# Designing a minibinder for anthranilate synthase component II

The target is anthranilate synthase component II from Bacteroidales.

Target sequence: MQAIGEAFGAKLLNLTQVHHGVCSDIRILMRDEPLFADLYPAFRAGRYHSWVVSRQDFPDCLEVTAEDYEEGQVMALRHRQYDVRGVQFHPESILTPSGKTIIANWLK

Starting binder sequence: GPSPPFADFYAEDGEDEDEEDGFYLILFFKDEEVKEKAEEIFEELKKNGVKPPDLFMELLKQIIEFLAEKNN

Structure prediction before any mutation:
Amino acid sequence: MQAIGEAFGAKLLNLTQVHHGVCSDIRILMRDEPLFADLYPAFRAGRYHSWVVSRQDFPDCLEVTAEDYEEGQVMALRHRQYDVRGVQFHPESILTPSGKTIIANWLK
Amino acid sequence: GPSPPFADFYAEDGEDEDEEDGFYLILFFKDEEVKEKAEEIFEELKKNGVKPPDLFMELLKQIIEFLAEKNN
């Protein structure tokens, strides 16, 4: 239920239920994106919710940096100028094997 | 120690799914002040009834506005 306040339990990740934890192939769209350094062209990640950030009316100041292979859904974005990065997968999930690499890339 | 360099922003979308299904976006921050401001913005937007996906797009917009002011 309350994902953020209880994110430390392995039970929380599994309780989005096995049915909602979907491992997806993620295509990196921006080769120079520091968050995904050394992962180009792709990695696998766990998705825990079904929803879509629409490309319709997508702000010009943002750009999509990754998408899922199957449907092309937005999976990552960044601001063109400021150090703002967003992802729609959980980097600490067991379904995201490259998650530690992504976090380490950010902290460099 | 320091908090993680990212934060989870979760909200239920209330469409055809169970109320426990929702949206989340994880945002990465280098500056704790920006992270705290983002958390404030998100809670205020939810209190004002803003729903996904507008909730997340408005959150991103207001974070950028805060960064623009902070860097002046």

Every structure and outcome here is computed by a prediction model, and none is measured in the laboratory.

## The binder's strands and nearby loops

Problem 1. In the binder's second strand, L27 grazes target R85 and G86. Binder F28 rests against target L35, R85, V87 and W106, and forms a backbone hydrogen bond with R85. What does L27→F/F28→V do?

Solution. By the model, binding becomes far less likely, and no reliable pose emerges. Valine may be too small to replace the ring at position 28, though either replacement could be responsible. The start remains the best design so far, and each trial builds on it until another design is adopted.

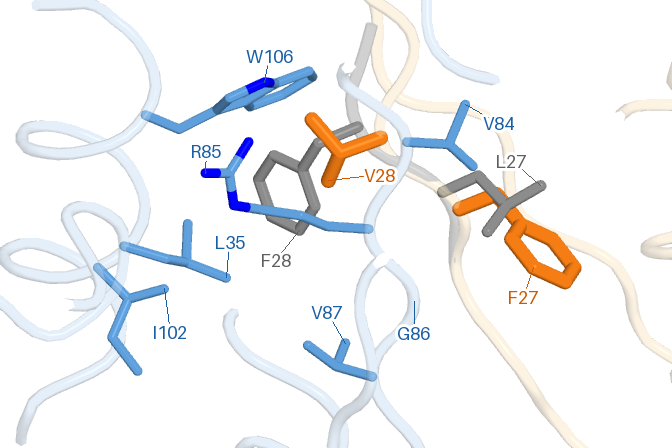
Binder L27→F/F28→V, with old side chains gray and new ones orange, beside target residues in blue, including L35, R85, V87 and W106. Each close-up shows one of several predicted models, with close polar atoms joined by dashes; some don't hold up in repeat predictions, and the text doesn't count them.

Problem 2. Binder F6 touches target E92 and I103, and binder L25 touches target G86. Binder Y10 and D13 have no lasting contact. How does F6→R/Y10→T/D13→T/L25→I fare?

Solution. The model finds it much less likely to bind. The pose shifts, binder I25 meets target Q88, and binder R6 finds no partner. Binder P5 also leaves target W106 and L107. A charged side chain probably suits the nonpolar target I103 poorly.

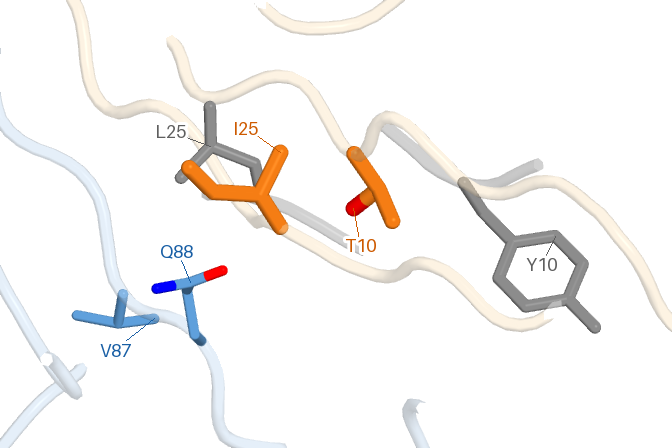
Binder L25→I/Y10→T with target V87 and Q88, the old binder laid onto the new pose.

Problem 3. Binder P5 lies against target W106 and L107, and M57, in the binder's second helix, against target P59. Binder Y10 and E12 make no steady contact. What follows from P5→R/Y10→L/E12→D/M57→F?

Solution. Binding is predicted to be less likely. In a shifted pose, binder R5 hydrogen-bonds to target W106 through its backbone, and binder F57 meets target A10. The lost nonpolar packing may outweigh these gains.

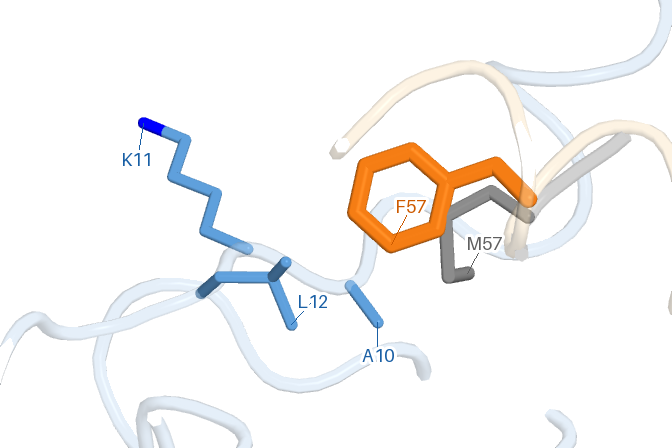
Binder M57→F with target A10, K11 and L12, the old binder laid onto the new pose.

Problem 4. On the binder's second strand, Y24 sits among target Y48, H49, Q88 and F89, while binder Y10 and E20 lack steady partners. How does the model judge Y10→S/E20→K/Y24→W?

Solution. It rates the variant less likely to bind. Binder W24 hydrogen-bonds to target Y48 and Q88 but leaves F89, and binder K20 reaches target H20. The bulkier tryptophan may fit less well despite its hydrogen bonds.

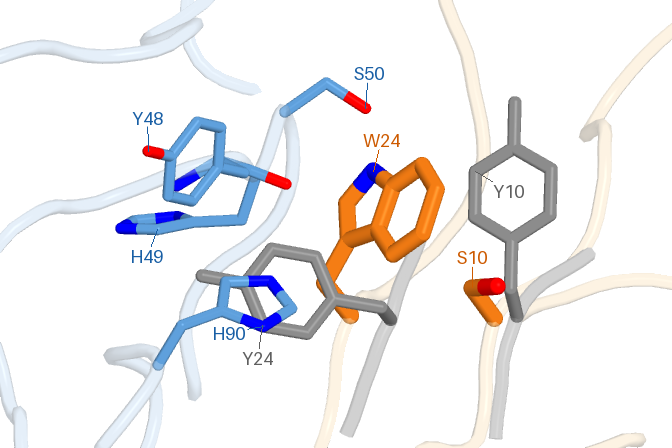
Binder Y24→W/Y10→S with target Y48, H49, S50 and H90, the old binder laid onto the new pose.

Problem 5. Binder L25 touches target G86, and the backbone of binder F29 hydrogen-bonds to target W106. Binder E12 and E20 have no lasting contact. What comes of E12→K/E20→Q/L25→V/F29→Y?

Solution. This design is less likely to bind, by the model. The pose shifts, and binder V25 and Y29 only skim the target, although binder F56 gains target V53 and L77. Looser packing along the second strand is a possible cause.

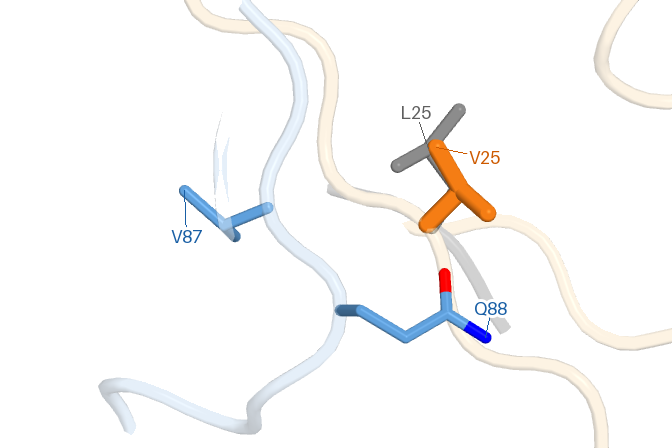
Binder L25→V with target V87 and Q88, the old binder laid onto the new pose.

## The second strand, between target W51 and W106

Problem 6. Binder I26 pairs backbones with target V87 and touches target H90 and P91. Binder F23 meets target W51, binder F28 lies between target L35 and W106, and binder D8 grazes target H90. What does D8→K/F23→M/I26→W/F28→M do?

Solution. The prediction is that binding becomes less likely. Binder M28 keeps the ring's partners, while binder M23 adds target S50 and binder W26 adds target F89. However, binder L25 and I64 lose target G86 and Y82, respectively, so extra bulk may unsettle packing elsewhere.

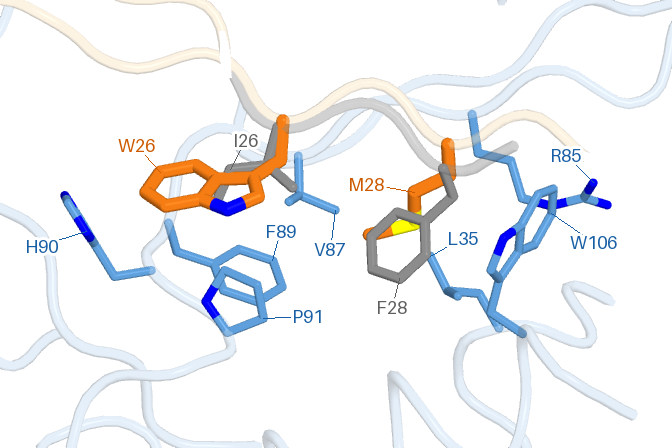
Binder I26→W/F28→M with target L35, V87, F89, P91 and W106.

Problem 7. Binder L25 touches target G86, binder I26 lies against target V87, H90 and P91, and E69 in the binder's second helix has no steady partner. What about L25→M/I26→T/E69→K?

Solution. The model finds it about as likely to bind, so it is not adopted. Binder M25 adds target Q88, and binder T26 loses target H90 but stays paired with V87. Backbone pairing may matter more here than side-chain bulk.

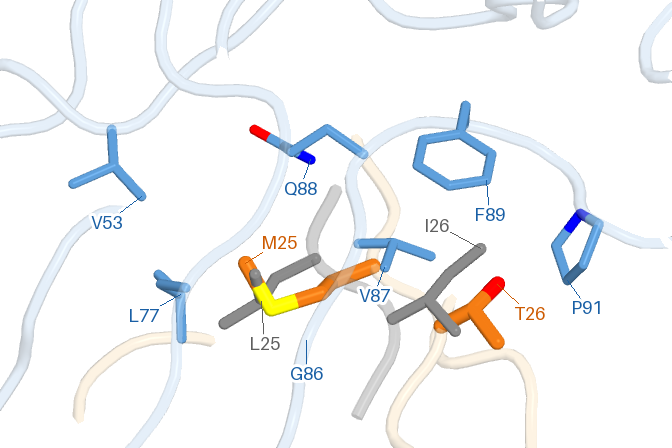
Binder L25→M/I26→T with target G86, V87, Q88 and P91.

Problem 8. Binder F23 rests on target W51, binder K30 on target W106, and binder D8 brushes target H90. How does D8→M/F23→Y/K30→V fare?

Solution. Binding is far less likely in the prediction. The pose shifts, with binder Y23 adding target V52 and binder V30 adding target D83. These contacts do not explain the drop.

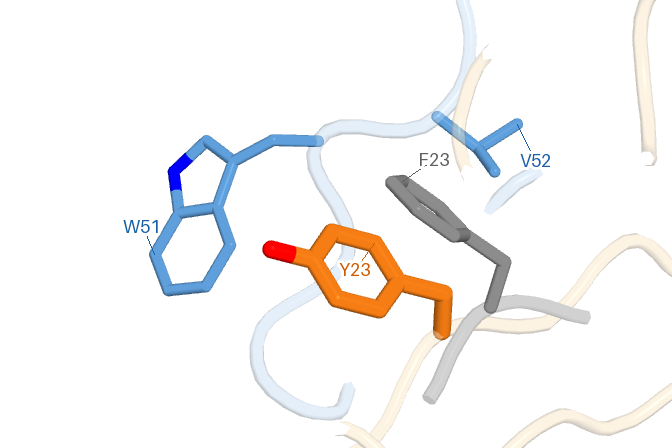
Binder F23→Y with target W51 and V52.

Problem 9. Binder F23 touches target W51, and binder Y24 touches target Y48, H49, Q88 and F89. Binder L27 skims target R85 and G86, while binder M57 meets target P59. What follows from F23→W/Y24→L/L27→D/M57→I?

Solution. The model rates binding much less likely and cannot place the binder confidently. Losing the ring at position 24 could contribute, as could aspartate, a poor strand former, at 27.

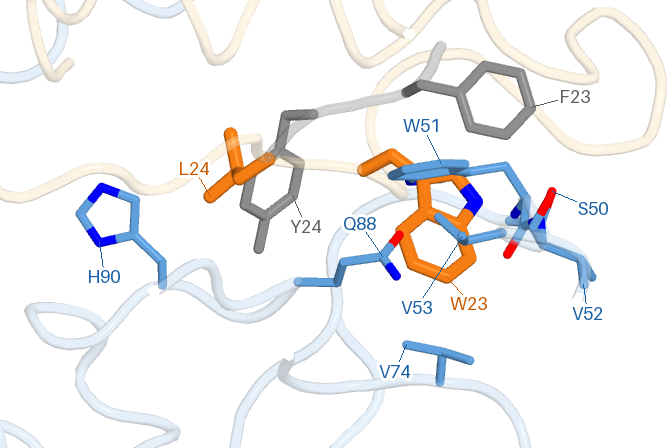
Binder F23→W/Y24→L with target W51, Q88 and H90, the variant laid onto the earlier pose.

Problem 10. Binder G22 grazes target H49, S50 and W51. Binder F23 touches target W51, binder L25 target G86, and binder I26 target V87, H90 and P91. What does G22→S/F23→M/L25→M/I26→T do?

Solution. It is more likely to bind, by the model, and becomes the best design so far. Binder S22 pairs backbones with target S50 and W51, and binder M23 spans target W51, V52 and V53. Binder M25 meets target Q88, while binder T26 stays paired with target V87. Serine, less flexible than glycine, may steady the strand's start, though no replacement is isolated.

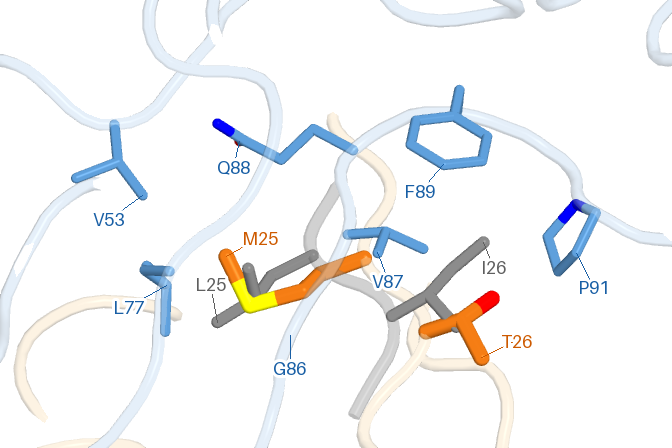
Binder L25→M/I26→T with target V53, V87, Q88 and P91.

## The second helix alongside the strand

Problem 11. Binder P53, in a loop, touches target W51, while F56 in the binder's second helix has no lasting contact. What comes of P53→K/F56→P?

Solution. The model finds binding more likely, and both replacements carry forward. Binder K53 keeps target W51, and binder P56, M57 and I64 gain target V53, F58 and P59, respectively, although hydrogen bonds to target S50 are lost. Proline often suits a helix's beginning and may help seat this one.

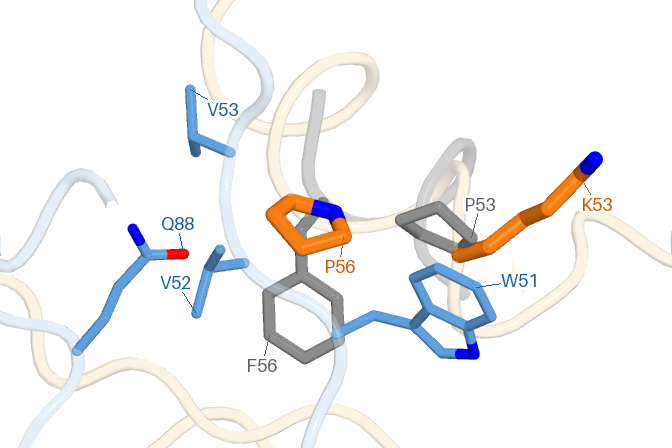
Binder P53→K/F56→P with target W51, V52 and V53, the old binder laid onto the new pose.

Problem 12. Binder D21, in a loop, hydrogen-bonds to target W51, and L60 in the binder's helix lies against target L62 and L77. How does D21→L/L60→I fare?

Solution. Binding is predicted to be less likely. Binder L21 trades the hydrogen bond for packing, and binder I60 keeps the same partners, but binder P56 and I64 lose target V53 and P59. Isoleucine, branched near the backbone, may suit the helix less.

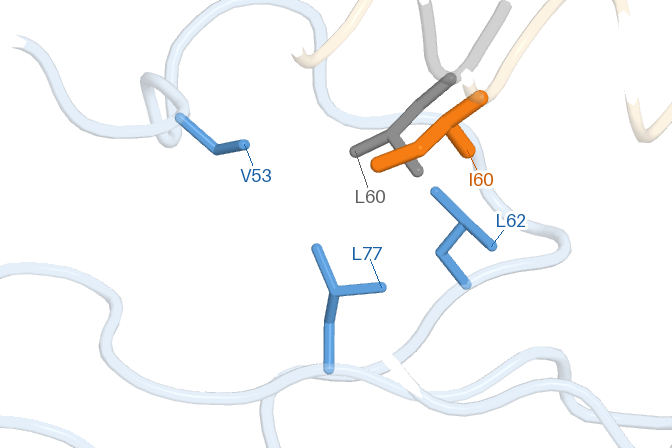
Binder L60→I with target V53, L62 and L77.

Problem 13. Binder F28 nestles among target L35, R85, V87 and W106, and binder I64 touches target P59, C61 and L62. What follows from F28→T/I64→L?

Solution. By the model, the variant is far less likely to bind. Binder L64 keeps its partners. Binder T28 hydrogen-bonds to target R85 and W106 but loses L35 and V87. As in the first trial, a small side chain probably leaves this largely nonpolar site underfilled.

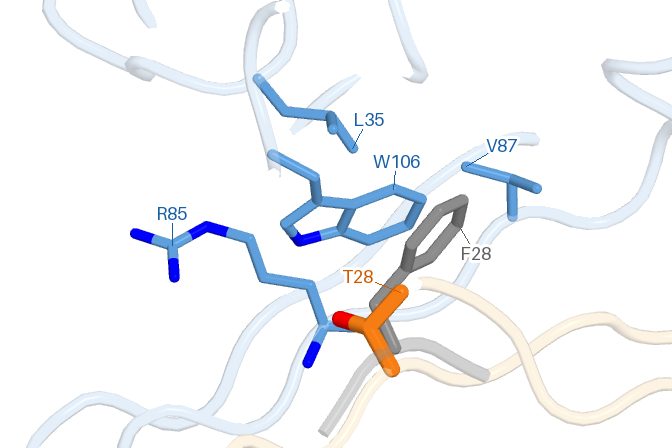
Binder F28→T with target L35, R85, V87 and W106.

Problem 14. Binder E12 brushes target K11, binder M23 now only grazes target S50 and W51, and binder K53 rests on that same tryptophan. What does E12→R/M23→D/K53→Y do?

Solution. It makes binding much less likely in the model. Binder D23 and Y53 scarcely reach the target, and binder S22 loses its backbone pairing with target W51. Aspartate may destabilize this end of the strand.

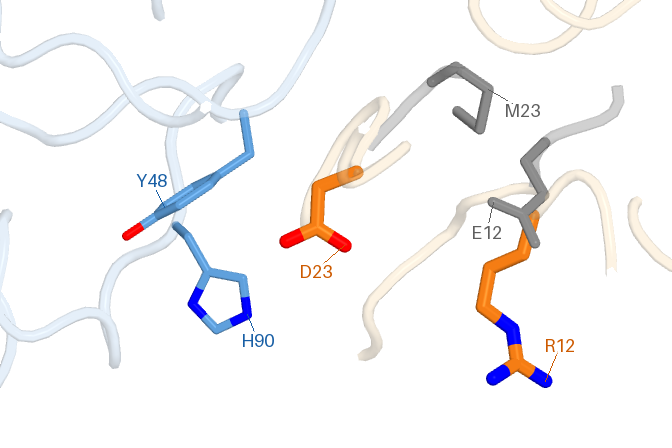
Binder E12→R/M23→D with target Y48 and H90, the old binder laid onto the new pose.

Problem 15. Binder M25 touches target Q88, binder T26 pairs backbones with target V87, and binder P56 meets target V53. What about M25→L/T26→P/P56→F?

Solution. The model finds binding far less likely and gives no dependable pose. Proline lacks the backbone amide hydrogen used in strand pairing, which makes position 26 a plausible cause, though the other replacements may contribute.

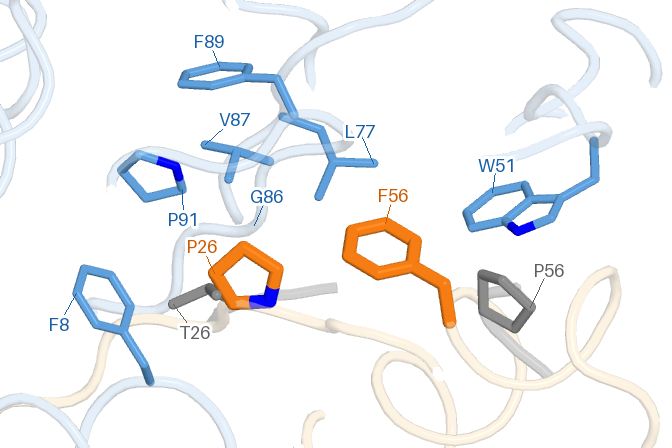
Binder T26→P/P56→F with target W51, L77, V87 and P91.

## The loops and edges of the interface

Problem 16. Binder D21 hydrogen-bonds to target W51. Binder S3, near the chain's start, and K61, in the second helix, have no steady partners. How does S3→G/D21→N/K61→R fare?

Solution. This variant is more likely to bind, by the model, and becomes the best design so far. Binder R61 hydrogen-bonds to the backbone of target D57, binder N21 only brushes target W51, and binder M57 takes over target V53 from binder P56. Arginine's long reach may help anchor the helix, but it is not tested alone.

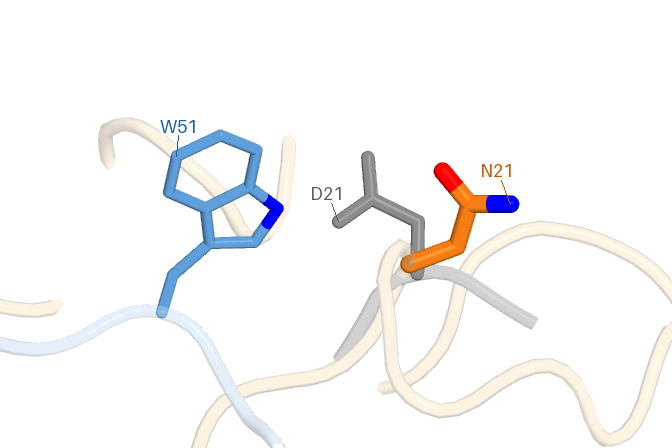
Binder D21→N with target W51.

Problem 17. Binder P5 lies against target W106 and L107, binder R61 bonds to target D57, and E39 in the binder's first helix has no lasting contact. What comes of P5→R/E39→K/R61→T?

Solution. Binding becomes far less likely, the model predicts. In a shifted pose, binder R5 hydrogen-bonds to target W106 and L107, while binder T61 exchanges target D57 for P59. Binder S22 also loses target W51. Threonine is probably too short to replace arginine, and proline's rigidity may be missed.

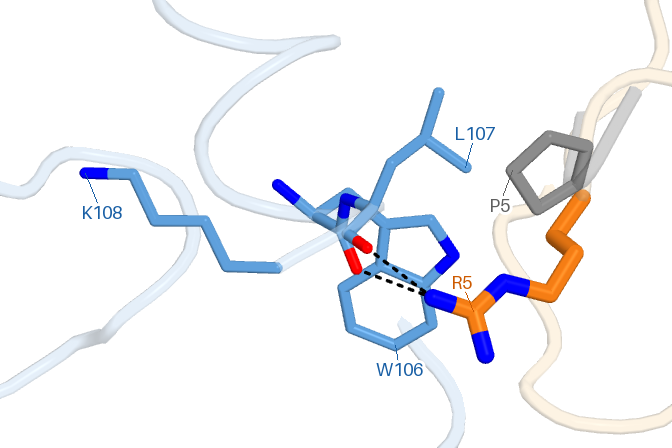
Binder P5→R with target W106, L107 and K108, the old binder laid onto the new pose.

Problem 18. Binder F6 touches target I103, binder M25 touches target Q88, and binder E17, in a loop, has no steady partner. What follows from F6→W/E17→K/M25→R?

Solution. The model rates it much less likely to bind. The binder takes a different pose, where its W6 has no lasting contact and its R25 merely grazes target M1. The original site may not accommodate the added bulk or charge.

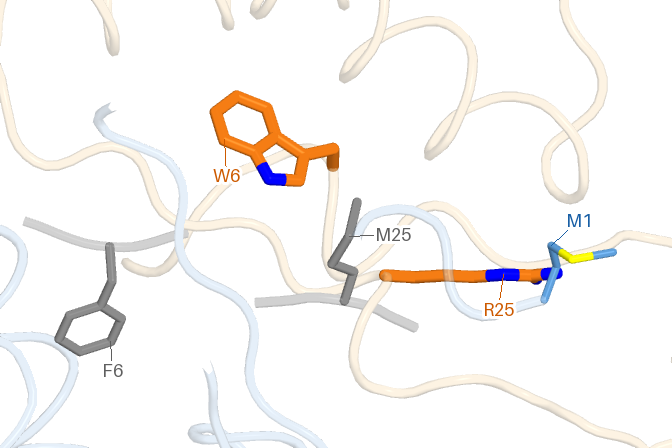
Binder F6→W/M25→R with target M1, the old binder laid onto the new pose.

Problem 19. Binder E20 and S22 hydrogen-bond to target W51 through their backbones, while binder Y10 and E39 make no steady contact. What does Y10→L/E20→F/S22→L/E39→V do?

Solution. Binding is far less likely by the model, with no trustworthy pose to inspect. Large nonpolar side chains might distort the loop leading into the second strand.

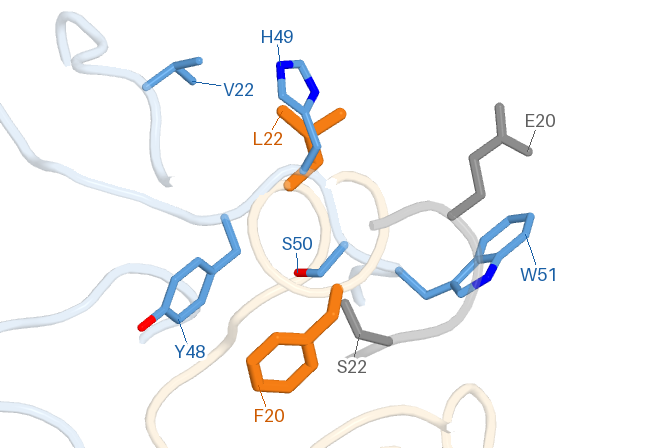
Binder E20→F/S22→L with target Y48, H49, S50 and W51, the variant laid onto the earlier pose.

## The whole interface

The overall best design comes from trial 16 and also carries the replacements of trials 10 and 11. By the model, it is far more likely to bind than the start, and its interface is confidently predicted.

Final binder sequence: GPGPPFADFYAEDGEDEDEENSMYMTLFFKDEEVKEKAEEIFEELKKNGVKPKDLPMELLRQIIEFLAEKNN

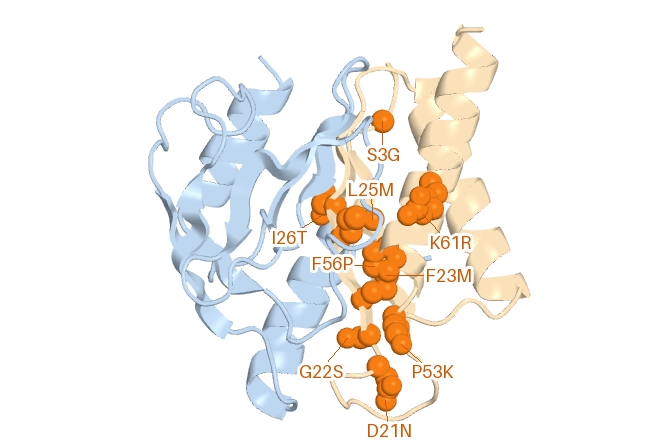
The final complex, with the target pale blue, the binder pale orange and side chains that differ from the start as orange spheres.

The predictions favor a binder strand whose positions 22, 26 and 28 pair backbones with target W51, V87 and R85, respectively. Serine suits binder position 22, threonine suffices at 26, and flexible methionine at 25 reaches target Q88. Aromatic rings appear to anchor the binder: its F28 against target L35, V87, I103 and W106, its Y24 against target F89 and H90, and its F6 against target I103. Nearby, binder P5 covers target W106 and L107.

They also favor a nonpolar helix face, with binder M57, L60, I64 and L67 covering target V53, P59, L62, L77 and Y82. Proline at binder position 56 and a long hydrogen-bond donor at 61 accompany that fit.

Because replacements come in groups, the warnings are inferences. The predictions disfavor designs that shrink binder F28, put proline or charged residues into the second strand, replace binder P5 or F6, or add bulky nonpolar side chains at binder positions 20 and 22.